Student: The target is the bacterial ATP-dependent 23S rRNA helicase DbpA, and the binder is a nanobody, numbered sequentially rather than by an antibody scheme.

Target sequence: MIALHTGTPLEWVRATPLAGKATGVVPAAMVTLRIDGGKTDKLRPGDIVGALTGDAGLPAAAIGKIDVFARRSYVAVARGKADAALARLREGKIKNRRFRIQRI

Starting nanobody: QVQLVESGGALVQPGGSLRLSCAASGFTFEDDTYRWYRQAPGKEREWVAGIVKSTGKTSYEDSVEGRFTISRDDARNTVYLQMNSLKPEDTAVYYCTKVTYDPDIGRPLEYWGQGTQVTVSS

How does the starting design sit?

Tutor: All structures and binding outcomes here are computed predictions, not measurements. In CDR1, Asp31 forms a salt bridge with target Arg44 and a hydrogen bond to the backbone of target Gly46. In CDR2, Val52 meets target Gly50, and Thr55 rests against target Lys95. In CDR3, Tyr101 lies against target Pro45 and Ile66, hydrogen bonding to the latter's backbone. Binder Val99, Pro108 and Glu110 gather around target Ala60, while binder Arg107 touches target Gly64.

Student: With that as the baseline, what do E30D, R35Q and V99L do?

Tutor: This candidate outperforms the start in silico and becomes the baseline. Asp30 turns a marginal contact with target Arg44 into a salt bridge, and Gln35 hydrogen bonds to target Thr53. The longer Leu99 trades target Ala60 for Val49 and Thr53. The binder also shifts, and no single substitution can take the credit.

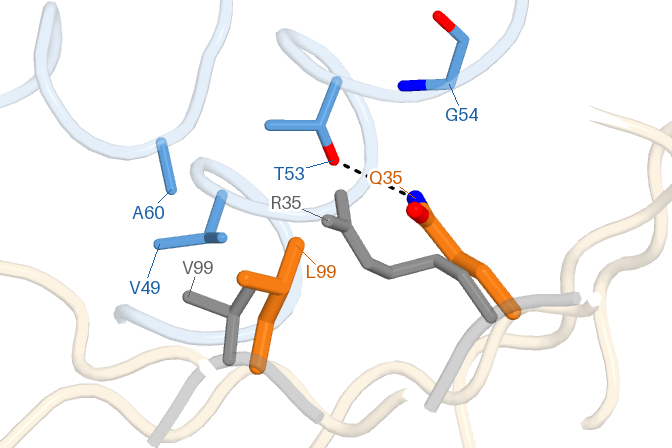
V99L and R35Q near target Val49, Thr53 and Ala60, with old side chains gray, new ones orange and target residues blue. Here and below, any dashes link polar atoms that lie close in one sampled model; only those that persist from model to model count as bonds in the text.

Student: What about D31N?

Tutor: Predicted binding is weaker. Asn31 still touches target Gly46 but loses the hydrogen bond to its backbone and the salt bridge with target Arg44. Asparagine is about the size of aspartate, so the charged carboxylate probably matters.

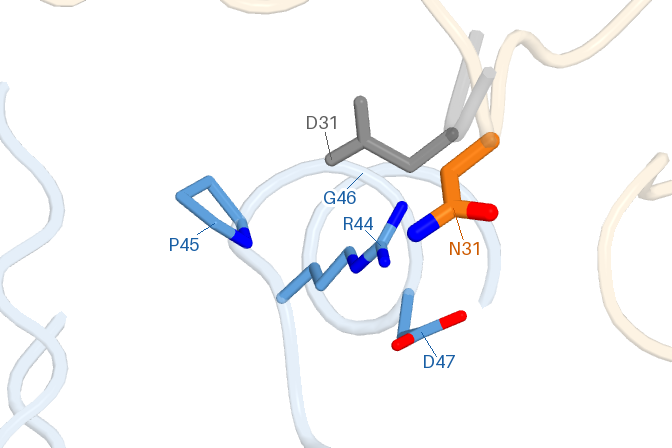
D31N beside target Arg44, Pro45, Gly46 and Asp47.

Student: And D31S?

Tutor: It also underperforms in silico, so Asp31 stays. The short, neutral serine makes no lasting contact. The binder moves and finds new polar contacts with target Thr53 and Asp55, but these apparently cannot replace the hold on target Arg44 and Gly46.

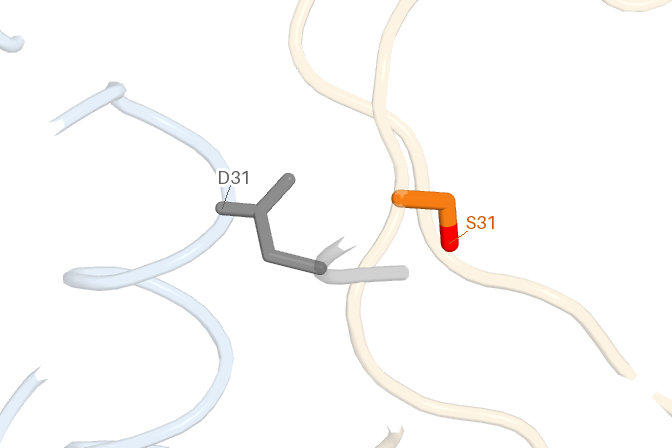
D31S, with the old binder overlaid on the new pose.

Student: How do Y101R and G106I fare?

Tutor: Predicted binding is far weaker, with no reliable placement of the binder. In the baseline, Tyr101 and Gly106 hydrogen bond to the backbone of a target strand, at Ile66 and Lys65 respectively. Swapping the ring for a positive charge, or crowding the glycine site, could disturb that pairing.

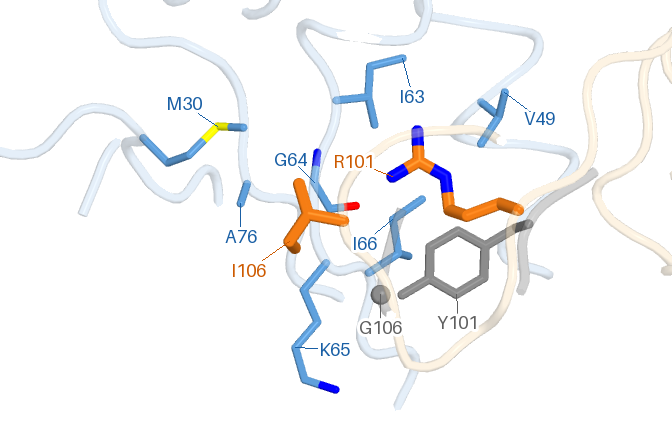
Y101R and G106I overlaid on the earlier pose, near target Gly64, Lys65 and Ile66.

Student: What happens with T55S, Y101L and G106Y?

Tutor: The candidate underperforms the baseline in silico. Leu101 touches target Pro45 and Val49 but has no hydroxyl to bond with target Ile66, and Ser55 only grazes target Lys95. Tyr106 keeps the backbone bond to target Lys65, so that bond does not require glycine.

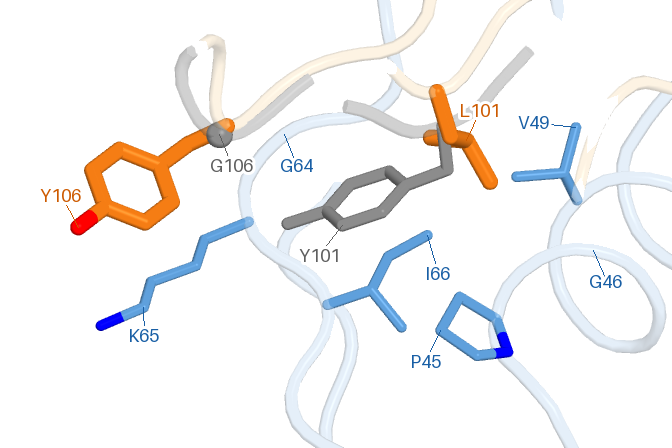
Y101L and G106Y near target Pro45, Val49, Lys65 and Ile66.

Student: And D31L, Q35Y and R107Y together?

Tutor: They underperform by a wide margin in silico, and the complex is too uncertain to read new contacts from. They remove the carboxylate facing target Arg44, the amide bonded to target Thr53 and the arginine against target Gly64. Losing several polar groups at once may be too much.

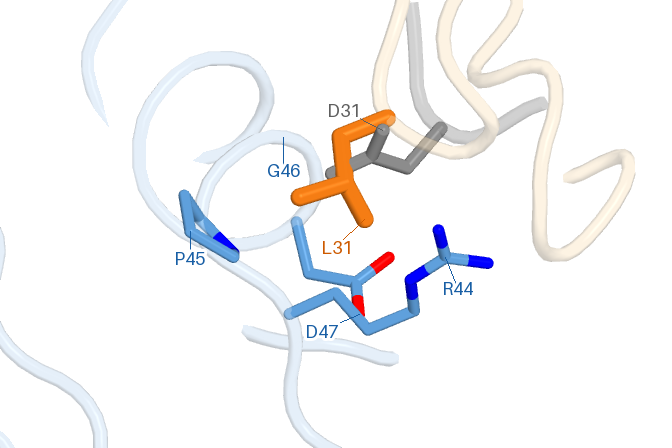
D31L overlaid on the earlier pose, beside target Arg44 and Gly46.

Student: What does P108V do?

Tutor: Predicted binding is stronger, and Val108 joins the baseline. It keeps proline's contacts with target Val49 and Ile63 and adds target Ala60, suggesting that a branched side chain fits this hydrophobic patch better. As the binder resettles, Gln35 bonds to the backbone of target Thr53 and Val52 meets target Gly50.

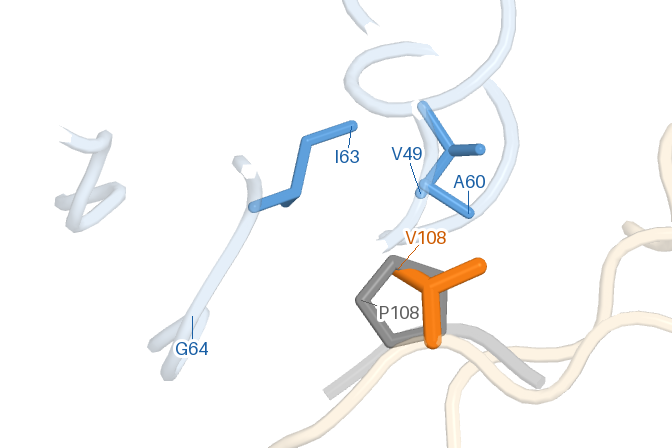
P108V among target Val49, Ala60 and Ile63.

Student: How about D31F, Y101F and V108E?

Tutor: Predicted binding is much weaker, and no dependable pose emerges. Neither phenylalanine side chain can make its predecessor's hydrogen bond, to target Gly46 or Ile66, and Glu108 would bring a charge into the hydrophobic patch. Any of these could contribute.

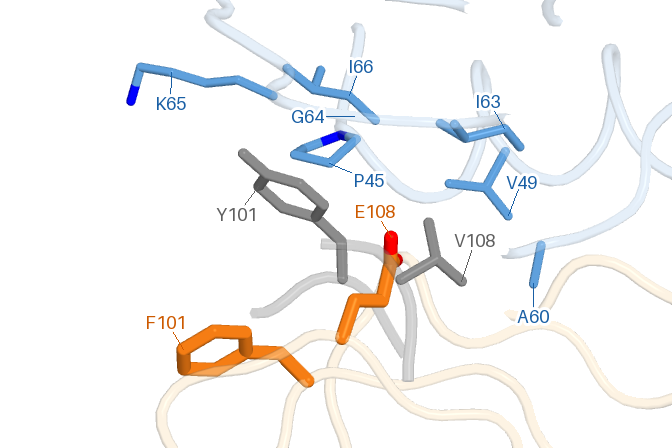
Y101F and V108E overlaid on the earlier pose, near target Pro45, Val49, Ile63 and Ile66.

Student: What of T55G, Y101F and R107E?

Tutor: This candidate also underperforms heavily in silico, again without a trustworthy pose. Gly55 has no side chain to lay against target Lys95, and Phe101 lacks the hydroxyl. Glu107 reverses the charge of a residue that was bonding to the backbone of target Ala61. Their effects cannot be separated.

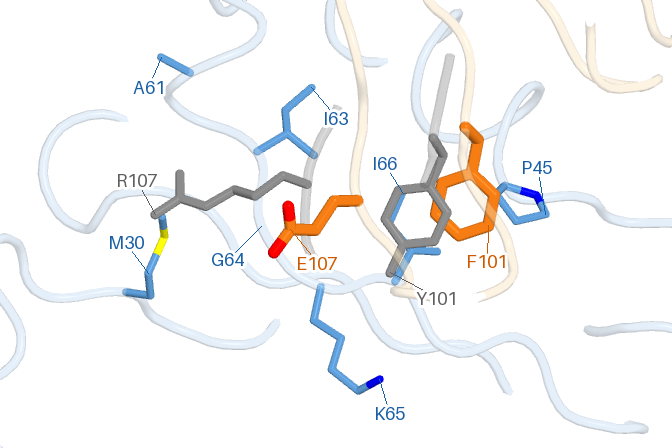
Y101F and R107E overlaid on the earlier pose, near target Ala61, Lys65 and Ile66.

Student: And K53R with L99I?

Tutor: The pair gives weaker predicted binding. Binder position 53 has no stable contact either way, and Ile99 touches target Val49 and Thr53 just as leucine does. The binder moves, but the contacts do not explain the loss.

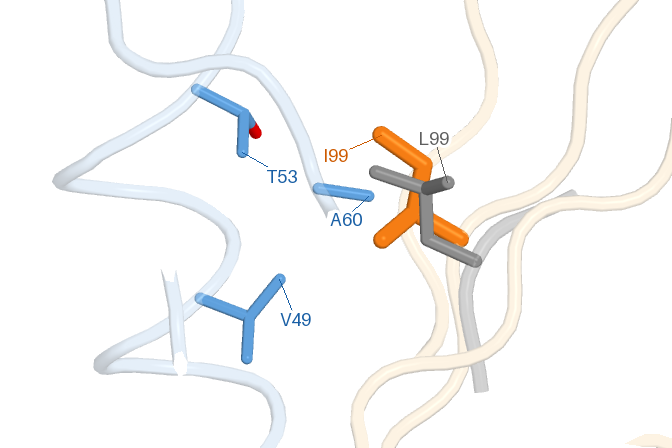
L99I near target Val49, Thr53 and Ala60.

Student: What about L99V alone?

Tutor: Predicted binding is far weaker. Valine keeps target Val49 but no longer reaches target Thr53. In the altered pose, binder Gln35 loses its bond to that threonine's backbone, and framework Trp47 leaves target Ala56. This isolated reversal suggests that leucine's extra length matters.

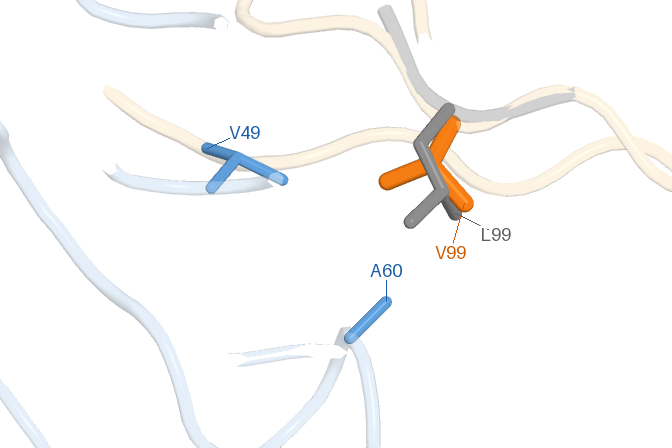
L99V near target Val49 and Ala60, with the old binder overlaid on the new pose.

Student: How do T33I and K57S fare?

Tutor: They outperform the baseline in silico, and both are kept. Where Thr33 only brushed the target helix, Ile33 sits against its Gly46, Val49 and Gly50. Glycines leave a helix surface open, which plausibly suits a larger nonpolar partner. Binder position 57 remains peripheral, near target Asn96, and contacts from binder Gln35, Trp47 and Val52 are lost. Ile33 looks the likelier cause, though it is not isolated.

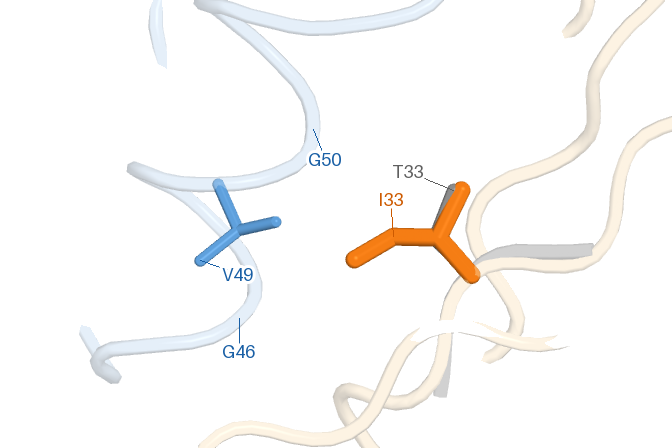
T33I beside target Gly46, Val49 and Gly50, with the old binder overlaid on the new pose.

Student: What do T55H, S59H and V108I do?

Tutor: The candidate underperforms in silico. His55 and His59 gain hydrogen bonds to target Asp47 and Asp55 respectively, and Ile108 keeps valine's partners. But the binder shifts, and its Trp47, Arg107 and Glu110 lose contacts with target Asp55, Ala61 and Ala60. The new bonds may not repay those losses.

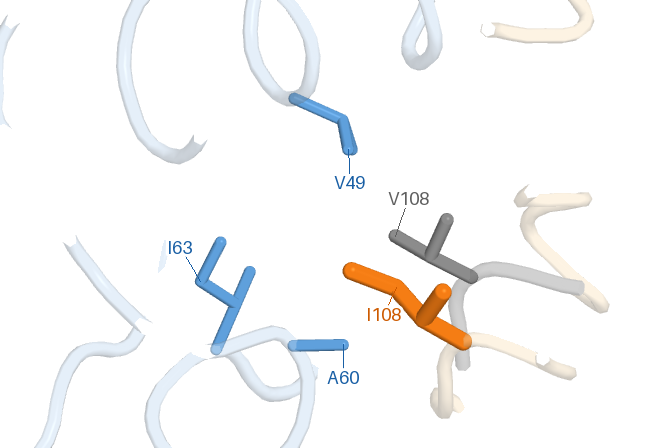
V108I among target Val49, Ala60 and Ile63.

Student: And L99M?

Tutor: Predicted binding is essentially unchanged, so Leu99 stays. Methionine reaches target Val49 and Thr53 and adds target Ala60 without evident benefit. Like leucine, and unlike valine or isoleucine, it does not branch next to the backbone, which may suit this site.

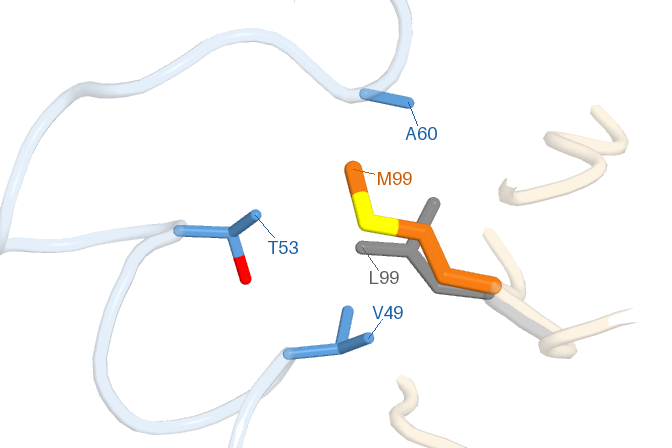
L99M near target Val49, Thr53 and Ala60.

Student: What happens with V52I, Y101F and G106A?

Tutor: Predicted binding is weaker. Phe101 still lies against target Pro45 and Ile66 but loses the hydrogen bond. Ala106 bonds to the backbone of target Ile66 instead of Lys65, while Ile52 remains marginal. Binder Ile33, Thr55 and Arg107 each lose a contact, so altered strand pairing may unsettle the wider interface.

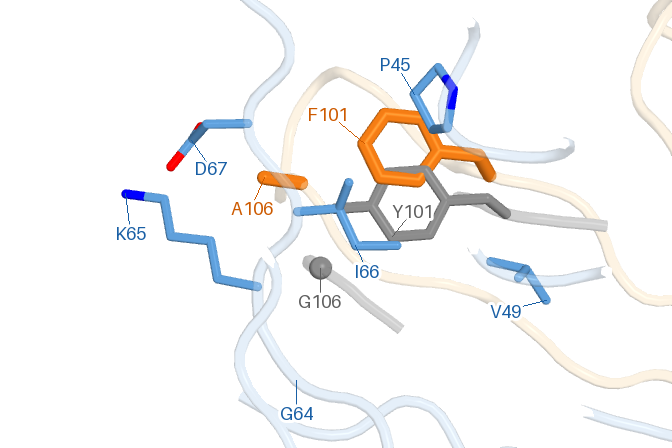
Y101F and G106A near target Pro45, Lys65 and Ile66.

Student: How about D30E, I33T and V108P?

Tutor: Restoring these starting residues makes predicted binding far weaker. Glu30 still forms a salt bridge with target Arg44, but Thr33 gives up target Gly46 and Val49, and Pro108 gives up target Ala60. Binder Arg107 also loses its hydrogen bond. Thinner nonpolar contact is a plausible cause.

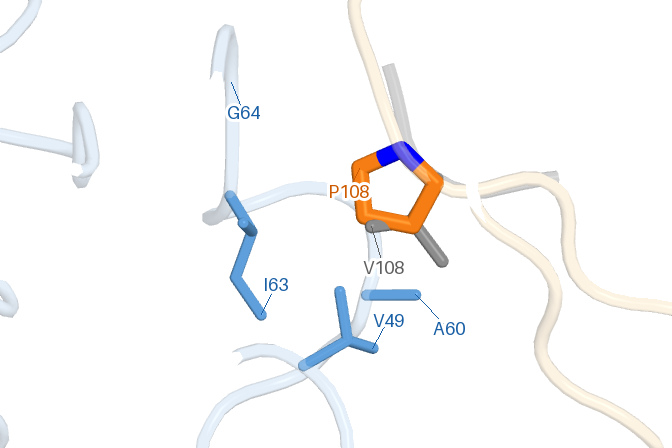
V108P among target Val49, Ala60 and Ile63.

Student: And D31R with T55E?

Tutor: This pair underperforms in silico. Arg31 puts a positive charge beside target Arg44 and loses the bond to target Gly46. Glu55 gains a salt bridge with target Lys95 but sits near the negative target Asp47. Repulsion at either site could outweigh that gain.

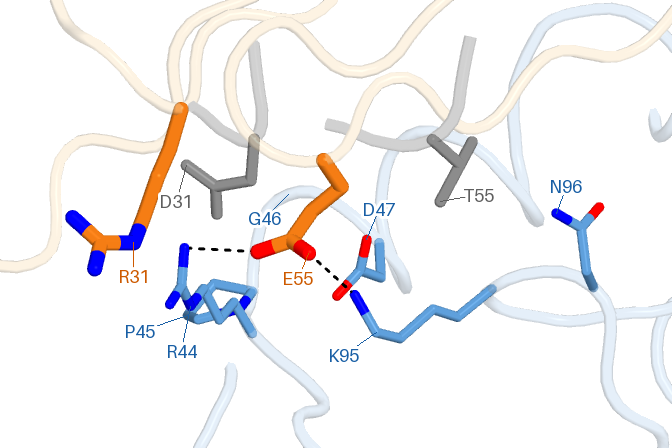
D31R and T55E near target Arg44, Asp47 and Lys95.

Student: What do Y101W, I105N and Y111I do?

Tutor: Predicted binding is much weaker. Trp101 covers target Pro45 and the strand from Gly64 to Ile66, yet lacks tyrosine's hydrogen bond, and binder Arg107 loses its bond too. Asn105 only skims target Glu11, and binder position 111 has no lasting contact before or after. The missing bonds may matter, as may changes in loop shape.

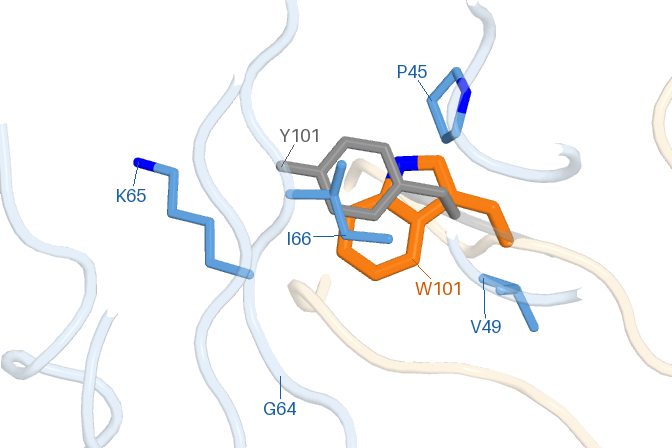
Y101W near target Pro45, Gly64, Lys65 and Ile66.

Student: Which design is best overall?

Tutor: It is the baseline carrying E30D, T33I, R35Q, K57S, V99L and P108V. It far outperforms the start in silico, and its interface is predicted with confidence.

Final nanobody: QVQLVESGGALVQPGGSLRLSCAASGFTFDDDIYQWYRQAPGKEREWVAGIVKSTGSTSYEDSVEGRFTISRDDARNTVYLQMNSLKPEDTAVYYCTKLTYDPDIGRVLEYWGQGTQVTVSS

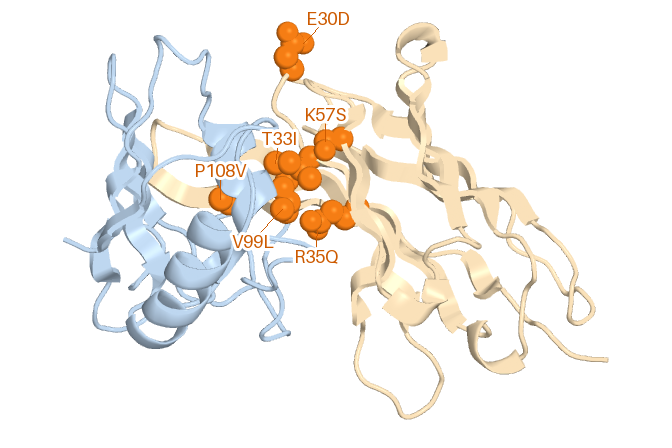
The final complex, with the target pale blue, the binder pale orange and side chains that differ from the start as orange spheres.

Student: So what does this target want from a binder?

Tutor: The predictions favor well-fitted nonpolar side chains around target Val49: leucine or methionine at binder position 99, valine at 108 and probably isoleucine at 33. They also favor aspartate at binder position 31, facing target Arg44 and Gly46, although in the final design it is Asp30 that makes the salt bridge.

Along the target strand, they favor binder Tyr101, with both ring and hydroxyl, and Gly106, though these change only alongside other positions. Binder Gln35, Thr55 and Arg107 appear to add support at target Thr53, Lys95 and Ala61.

The predictions argue against a neutral or positive residue at binder position 31 and a shorter side chain at 99. Less directly, they discourage charge in the hydrophobic patch, like charges beside target Arg44 or Asp47, and new polar contacts that come at the cost of the existing fit.